# Designing a minibinder for a phage tail assembly chaperone

The surface this binder covers is largely helical, with exposed hydrophobic side chains beside acidic ones. It belongs to a phage tail assembly chaperone from Emergencia timonensis. All structures and binding effects here are model predictions, and experiments might show something different.

Target sequence: MDDKKKTDLTGLNTSAYEPEAQKKDAEYDLLTALLETAEFKNSEDAITEIDIKRNGRYMFTLHLHPISDADTRRIRKKATTYMPNPNNRKLPPVEKEFNSAKFNSLLIYTASTDEDRKKVWGNRQLMDKLDVTEPWETVDHLLLFGEKMDICDRIMESSGMGEDEESASPEEYVKN

Starting binder, 63 residues: MYRGISLERAIRMLRLMFPGRLIRAERRGNTNVLVQEDDDYVTVYIIRDGQEEVYRYRRPRRR

Structure prediction before any mutation:
Amino acid sequence: MDDKKKTDLTGLNTSAYEPEAQKKDAEYDLLTALLETAEFKNSEDAITEIDIKRNGRYMFTLHLHPISDADTRRIRKKATTYMPNPNNRKLPPVEKEFNSAKFNSLLIYTASTDEDRKKVWGNRQLMDKLDVTEPWETVDHLLLFGEKMDICDRIMESSGMGEDEESASPEEYVKN
Amino acid sequence: MYRGISLERAIRMLRLMFPGRLIRAERRGNTNVLVQEDDDYVTVYIIRDGQEEVYRYRRPRRR
């Protein structure tokens, strides 16, 4: 490519320089944007704030970050009990029972910031009064069923898990 | 106005809990009944006001 392009460079050097310098600056800007994108779910900009109110009265605020697929798989495993494979005990265990209430509580706990985990879910005085052993068990003591489901839904939205262009009706979901 | 969990929200909740293909979605009053399957399990999700139930059945066959 030593031919036409180099001839054009003589006539376009100033323009090519400035566009290439702008491209280099744009590539630096792009790299910065890509790095911010990769770090977004751990940033404070990704935090969703949810106020818990009862009859118009403010109770407390939750701060929730997005969750990953790995988080979801880990939570699912924790919410599942297993039994030995009935066909062959050397095979991997099979599912015995799945606890959806525990799954949802662990989801909210996992999405909570470290501060909320410590001060709200893991508040020692609260846990002692509630007689619970693990911080995630506090979730059902503080949240109404509808609040719990709404918070889980918002975690999905902030994690990019709620969008479907063809989800206009349930029939379209089933037809797949 | 609020009539419990919408069918669309119930579908999103099920997708969060398990991967799979939704094969049935039905709302009867305030109760949502969903059936989803993957290679290994059929999942039945029933959600209504204040309650949810998840049932998981191993698929019995190999293709």

The binder's helix lies across the target's F98, F103, L107, M149, C152 and M156, with D150 and D153 alongside. Its strands reach the target's E95, S100, N104 and F145. Each step mutates the binder and is compared with the best design so far.

## 1. L16E + R58K

The binder's L16 rests against the target's F103, L107 and M156, and R58 against V94. The variant is predicted to bind far more weakly, and no reliable complex emerges. Burying a glutamate among hydrophobic residues is the likely cost, though R58K is not tested alone.

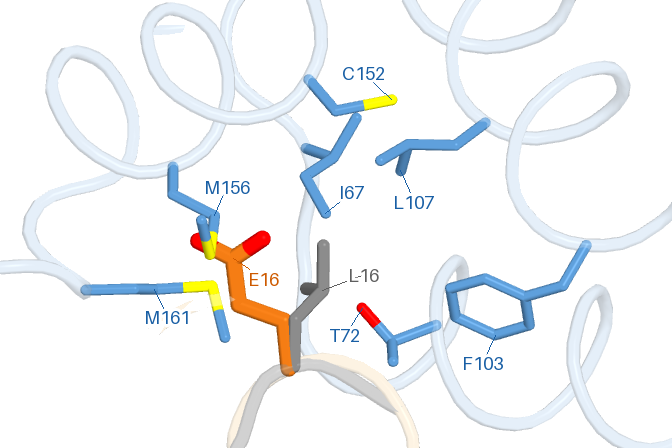
L16E overlaid on the earlier pose near F103, L107 and M156, with the old side chain gray, the new one orange and target residues blue. Only one of the repeated predictions is pictured each time, with dashes for its possible hydrogen bonds; a bond that most other predictions lack is treated as absent in the text.

## 2. E8Q + E52S

E8 grazes the target's A168, while E52 hydrogen bonds to S100 and N104 and lies against F145. Predicted binding is essentially unchanged, and the starting design stays. Q8 brushes P170, and S52 keeps only the bond to S100, so the glutamate's other contacts appear dispensable here.

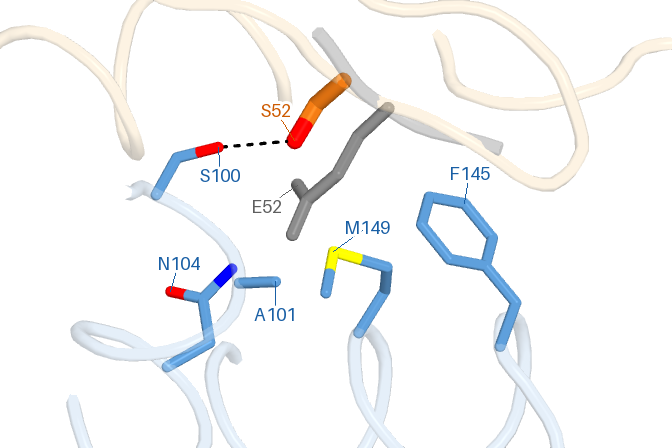
E52S beside the target's S100, N104 and F145.

## 3. E8W + R21F

E8 has just its light contact with the target's A168, and R21 has no lasting partner. Computed binding goes down sharply, and the binder cannot be placed with confidence. The old contacts do not explain this, though two large aromatics replacing charges might disturb the binder itself.

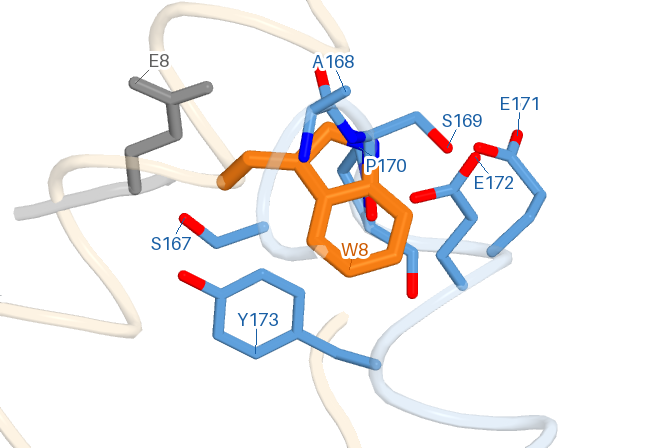
E8W overlaid on the earlier pose near the target's A168, P170 and Y173.

## 4. R12H + R58M

R12 forms a salt bridge with the target's D153 and leans on M156, and R58 meets V94. Predicted binding holds about level, and neither mutation is kept. H12 hydrogen bonds to D153 and still meets M156, M58 still meets V94, and the binder's I5 gains F145. The replacements seem to do much the same jobs.

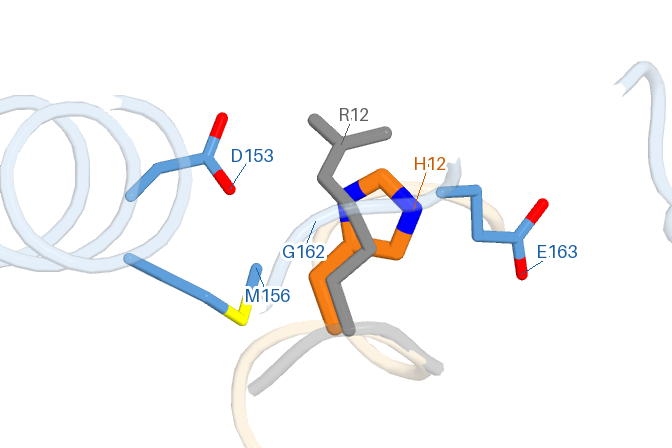
R12H with the target's D153 and M156.

## 5. R9M + Q51Y

R9, on the binder's helix, forms salt bridges with the target's D150 and D153. Q51 skims F145. The pair is predicted to boost binding greatly, and this becomes the best design so far.

M9 lies against M149 and D153, the binder's M13 gains M156, and Y51 still only skims F145. Exposed salt bridges often yield little, because the charges must shed water, so hydrophobic contact may be worth more here. Neither mutation is isolated, however.

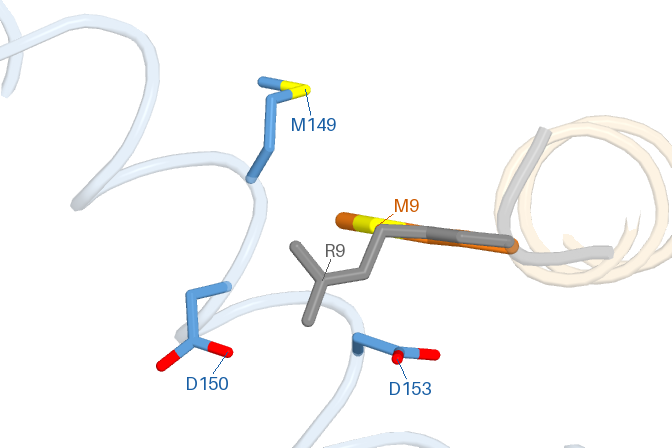
R9M among the target's M149, D150 and D153.

## 6. A25I + Y51F

A25 sits against the target's Y173, and Y51 is at the fringe of F145. Computed binding hardly moves, so the step 5 design stays. I25 makes only slight contact with Y173, and F51 behaves like the tyrosine, suggesting that the hydroxyl matters little.

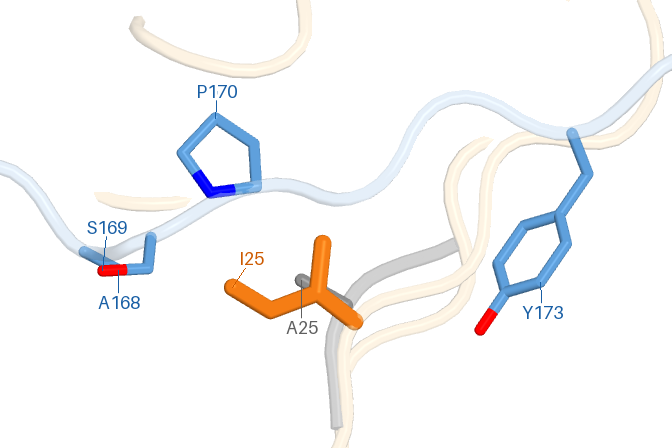
A25I near the target's P170 and Y173.

## 7. Y51R + E52R

Y51 brushes the target's F145, and E52 hydrogen bonds to S100 and N104. Predicted binding is greatly reduced, with no dependable docking. Since serine was tolerated at 52, losing the acid is an unlikely explanation by itself. Added bulk or positive charge at either position may be responsible.

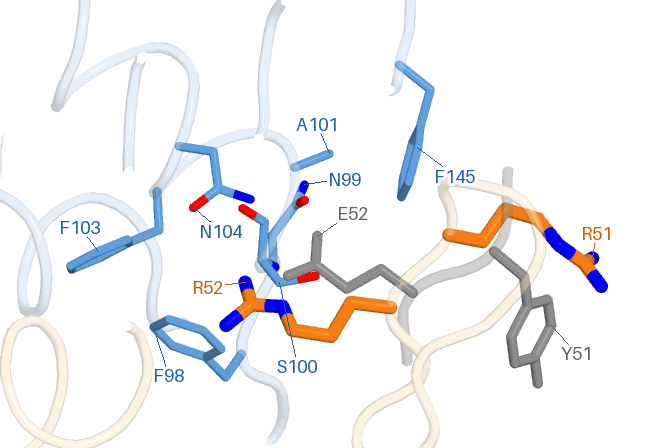
Y51R + E52R overlaid on the earlier pose near the target's S100, N104 and F145.

## 8. R12Y + R48E

R12 now pairs with the target's D153 and E163 and contacts M156 and G162, while R48 grazes F145. These mutations are predicted to impair binding severely, leaving the binder's placement uncertain. Histidine was tolerated at 12, but tyrosine may fit poorly. R48E also reverses a charge in a binder facing an acidic surface.

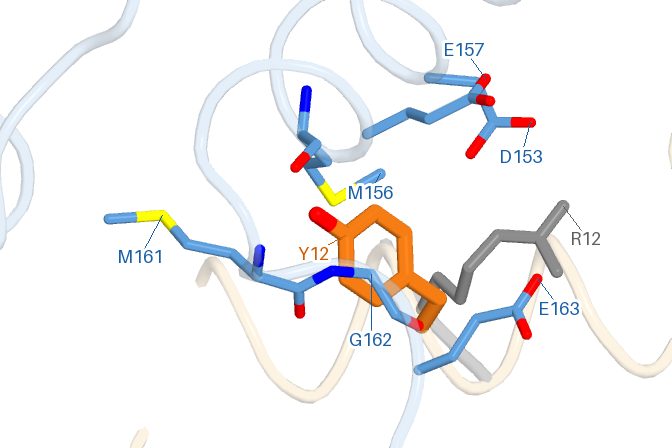
R12Y overlaid on the earlier pose near the target's D153, M156 and E163.

## 9. M13T + E52T

M13 covers the target's C152 and M156, and E52 bonds to S100 and N104. Computed binding falls steeply, and no convincing complex forms. Threonine is short, polar and unfavorable in helices, so it probably fills position 13 badly. A contribution from E52T cannot be excluded.

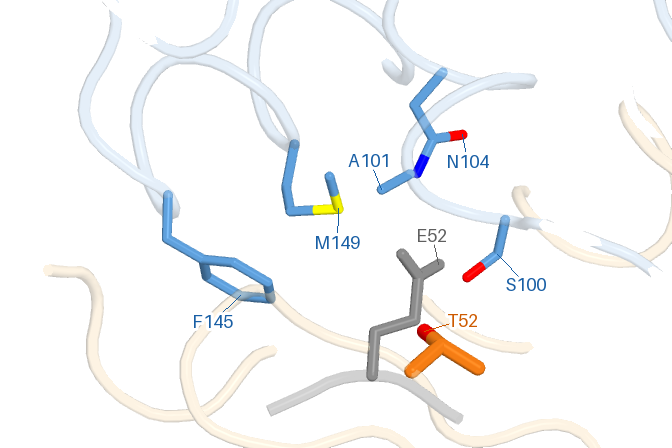
E52T overlaid on the earlier pose beside the target's S100, N104 and F145.

## 10. M17E + R56K

M17 nestles against the target's F98 and F103, and its backbone hydrogen bonds to R76. R56 forms a salt bridge with E95. This variant is predicted to bind much more weakly and has no settled pose. Glutamate likely suits the aromatic patch poorly, and the shorter lysine may reach E95 less well.

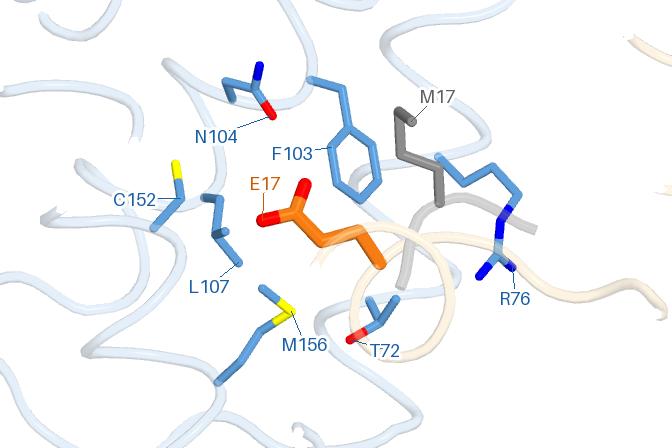
M17E overlaid on the earlier pose near the target's R76 and F103.

## 11. D49V + Y51W

Both D49 and Y51 touch the target's F145 only lightly. Predicted binding is reduced by a wide margin, and the docking is unreliable. Such slight contacts offer no explanation. Valine may strain the binder's loop at 49, or tryptophan may be too large at 51.

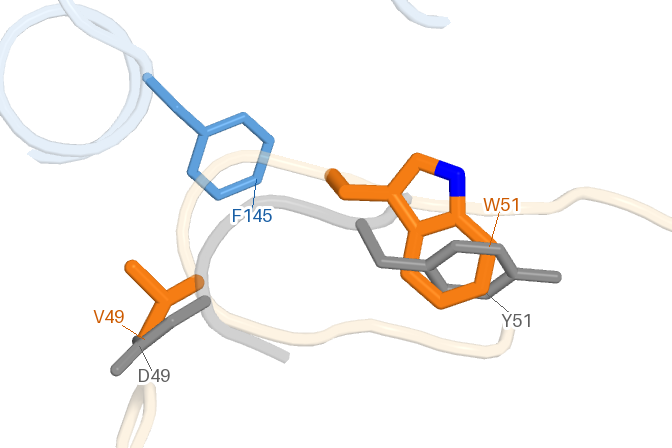
D49V + Y51W overlaid on the earlier pose beside the target's F145.

## 12. M17V + R56M

M17 contacts the target's F98 and F103, and R56 pairs with E95. The combination is predicted to diminish binding greatly, again without a trustworthy complex. Valine is hydrophobic but lacks methionine's reach, and M56 cannot form a salt bridge. Either loss could be enough.

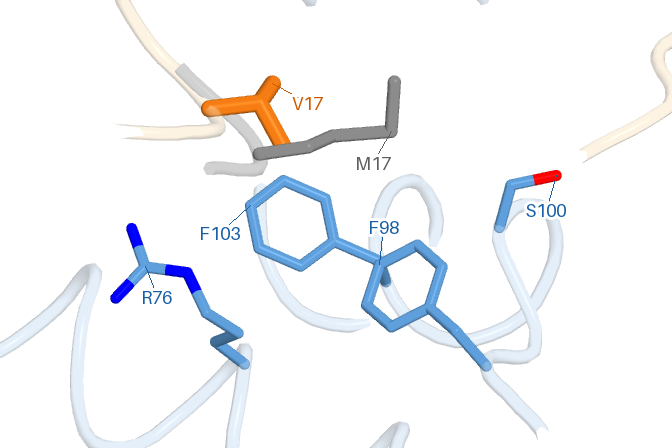
M17V overlaid on the earlier pose near the target's R76, F98 and F103.

## 13. M1L + R56F

M1 has no persistent target contact in this design, while R56 pairs with E95. Computed binding goes far down, with no well-defined pose. The mild change at position 1 makes R56F the stronger suspect. Lysine, methionine and phenylalanine at 56 have all accompanied large predicted losses, though always alongside another mutation.

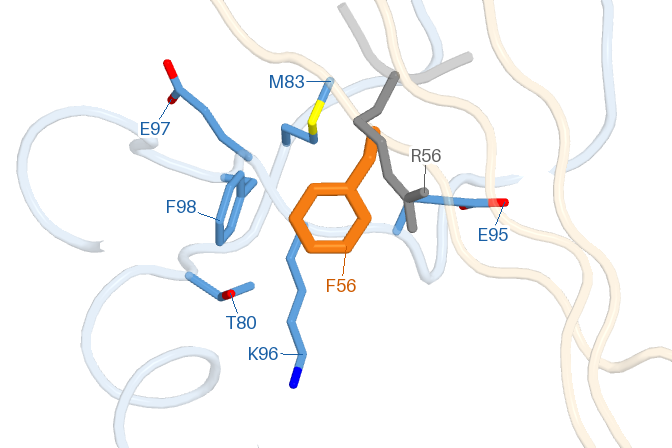
R56F near the target's E95 and F98.

## 14. D49N + R58P

D49 skims the target's F145, and R58 lies against P86 and V94. Predicted binding is about the same, and the step 5 design stays. N49 retains the light contact, while P58 has no steady partner. Position 58 apparently contributes little, which supports L16E as the main problem in step 1.

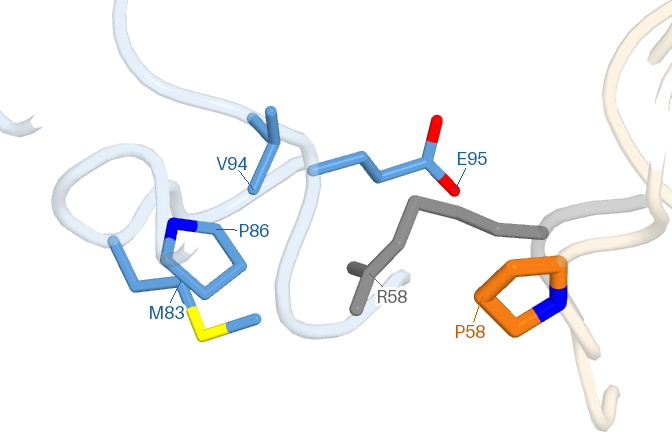
R58P near the target's P86 and V94.

## 15. G4P + M13L

G4 makes no regular target contact, and M13 covers the target's C152 and M156. The variant is predicted to bind more tightly and becomes the best design so far.

L13 meets M149, C152 and D153, while P4 stays clear of the target. Elsewhere the binder's M9 gains D150 and I47 gains M149, although R3 nears the like-charged R154. Leucine may fit more snugly, and proline may stiffen the N-terminal loop, but their shares are unknown.

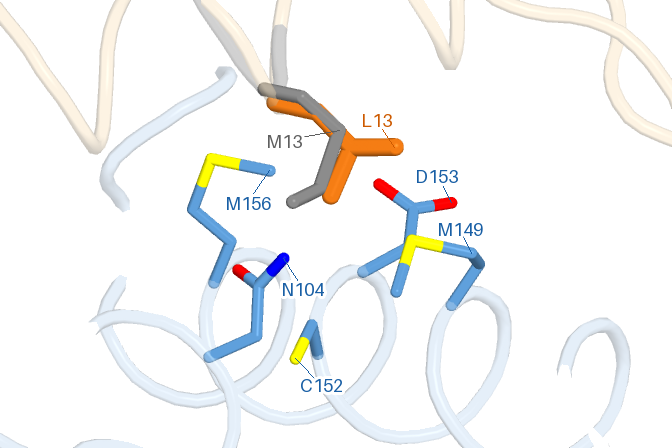
M13L among the target's M149, C152, D153 and M156.

## 16. L13R + L16R

L13 rests on the target's M149, C152 and D153, and L16 on F103, L107 and M156. Predicted binding is sharply reduced.

The binder shifts. R13 forms salt bridges with D150 and D153, and R16 pairs with D153 and hydrogen bonds to N104. However, position 16 leaves F103 and L107, and the binder's Y2 and I5 lose contacts. New charge pairs apparently cannot repay the lost hydrophobic fit.

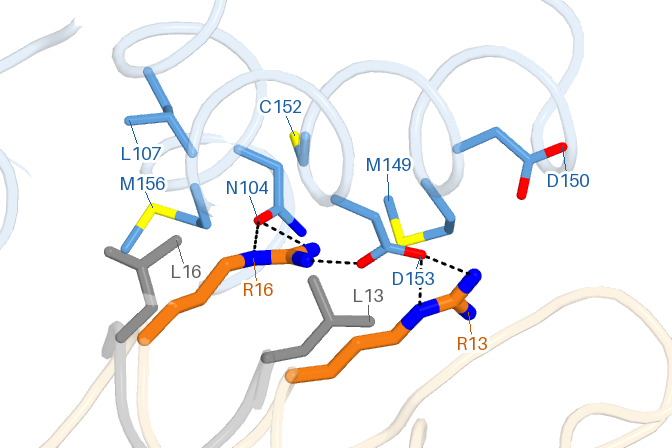
L13R + L16R near the target's L107, M149, D150 and D153.

## 17. M1D + Y41M

M1 now shares a backbone hydrogen bond with the target's K53. Y41 lies against E95 and hydrogen bonds to its backbone. Computed binding goes up, making this the best design so far.

The pose shifts: D1 keeps the bond to K53, M41 only grazes E95, and the binder's R56 settles against E95 as R58 leaves V94. Aspartate may suit the positive charge of K53, or removing the tyrosine may let the binder reseat. The contacts do not decide between these.

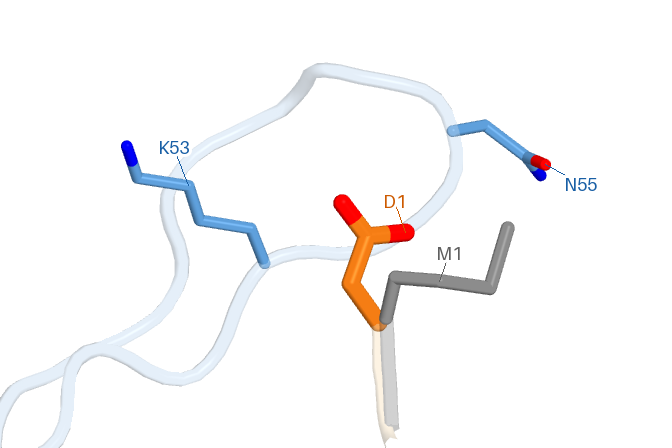
M1D beside the target's K53 and N55.

## 18. D1M + Y51F

D1 holds the backbone bond to the target's K53, and Y51 brushes F145. The pair is predicted to impair binding heavily. M1 loses its hold, F51 still brushes F145, and the binder's E52 gains M149. Y51F seemed harmless in step 6, which points to D1M. Methionine made this bond before step 17, so aspartate may simply hold it more reliably.

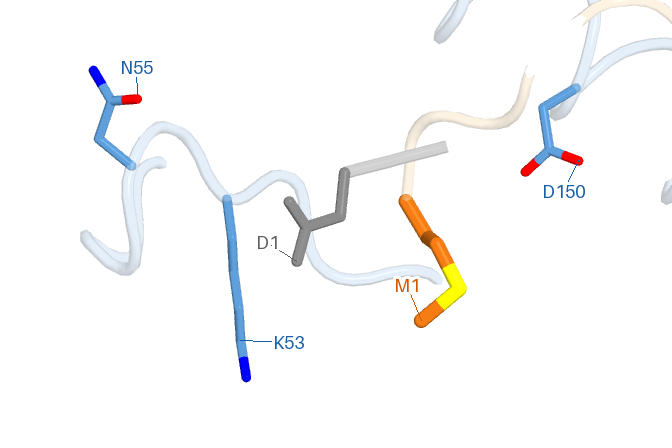
D1M near the target's K53, N55 and D150.

## 19. R3L + M9R

R3 forms salt bridges with the target's D150, D153 and E157, and its backbone bonds to D150. M9 rests on D153. Computed binding drops a long way.

R9 regains its salt bridges with D150 and D153, but L3 has no stable contact, D1 loses K53, and Y2 loses E147 and D150. The N-terminal loop seems to let go, plausibly because R3 anchored it. Restoring R9 may add to the loss.

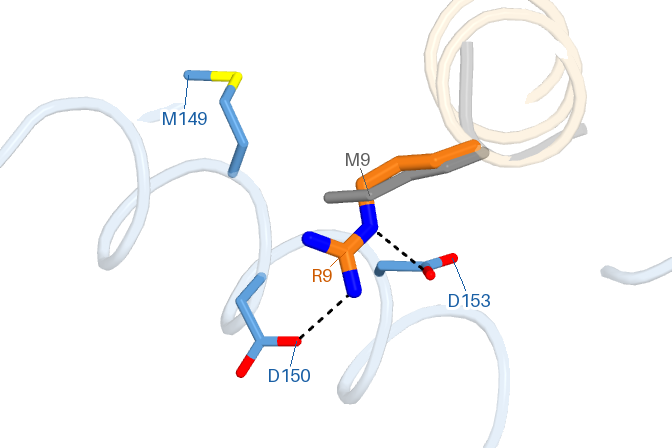
M9R among the target's M149, D150 and D153.

## The final design

The best design overall comes from step 17 and carries M1D + G4P + R9M + M13L + Y41M + Q51Y. It is predicted to bind far more tightly than the start, with a confidently modelled interface.

Final binder: DYRPISLEMAIRLLRLMFPGRLIRAERRGNTNVLVQEDDDMVTVYIIRDGYEEVYRYRRPRRR

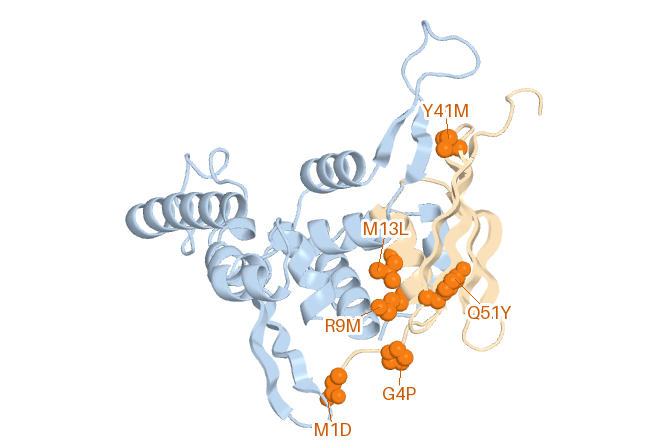
The final complex, with the target pale blue, the binder pale orange and side chains that differ from the start as orange spheres.

## What this target wants

The predictions favor a hydrophobic face on the binder's helix: leucine at 13 against the target's M149 and C152, leucine at 16 against F103, L107 and M156, and methionine at 17 against F98 and F103. Methionine is also favored over arginine at 9. The binder's I5, F18, I47 and V54 extend the hydrophobic contact, though they were never varied.

Around this core, the predictions favor aspartate at 1 by the target's K53, arginine at 3 by D150, D153 and E157, arginine or histidine at 12 by D153, and arginine at 56 by E95. Glutamate or serine at 52 can bond to S100. Tyrosine or phenylalanine appears acceptable at 51, and 58 is permissive.

They disfavor charges at 13, 16 and 17, short branched residues at 13 and 17, and replacing R3 or R56. Because mutations came in pairs, these preferences remain inferences. Overall, the predictions favor keeping the hydrophobic patch covered and placing salt bridges at its rim.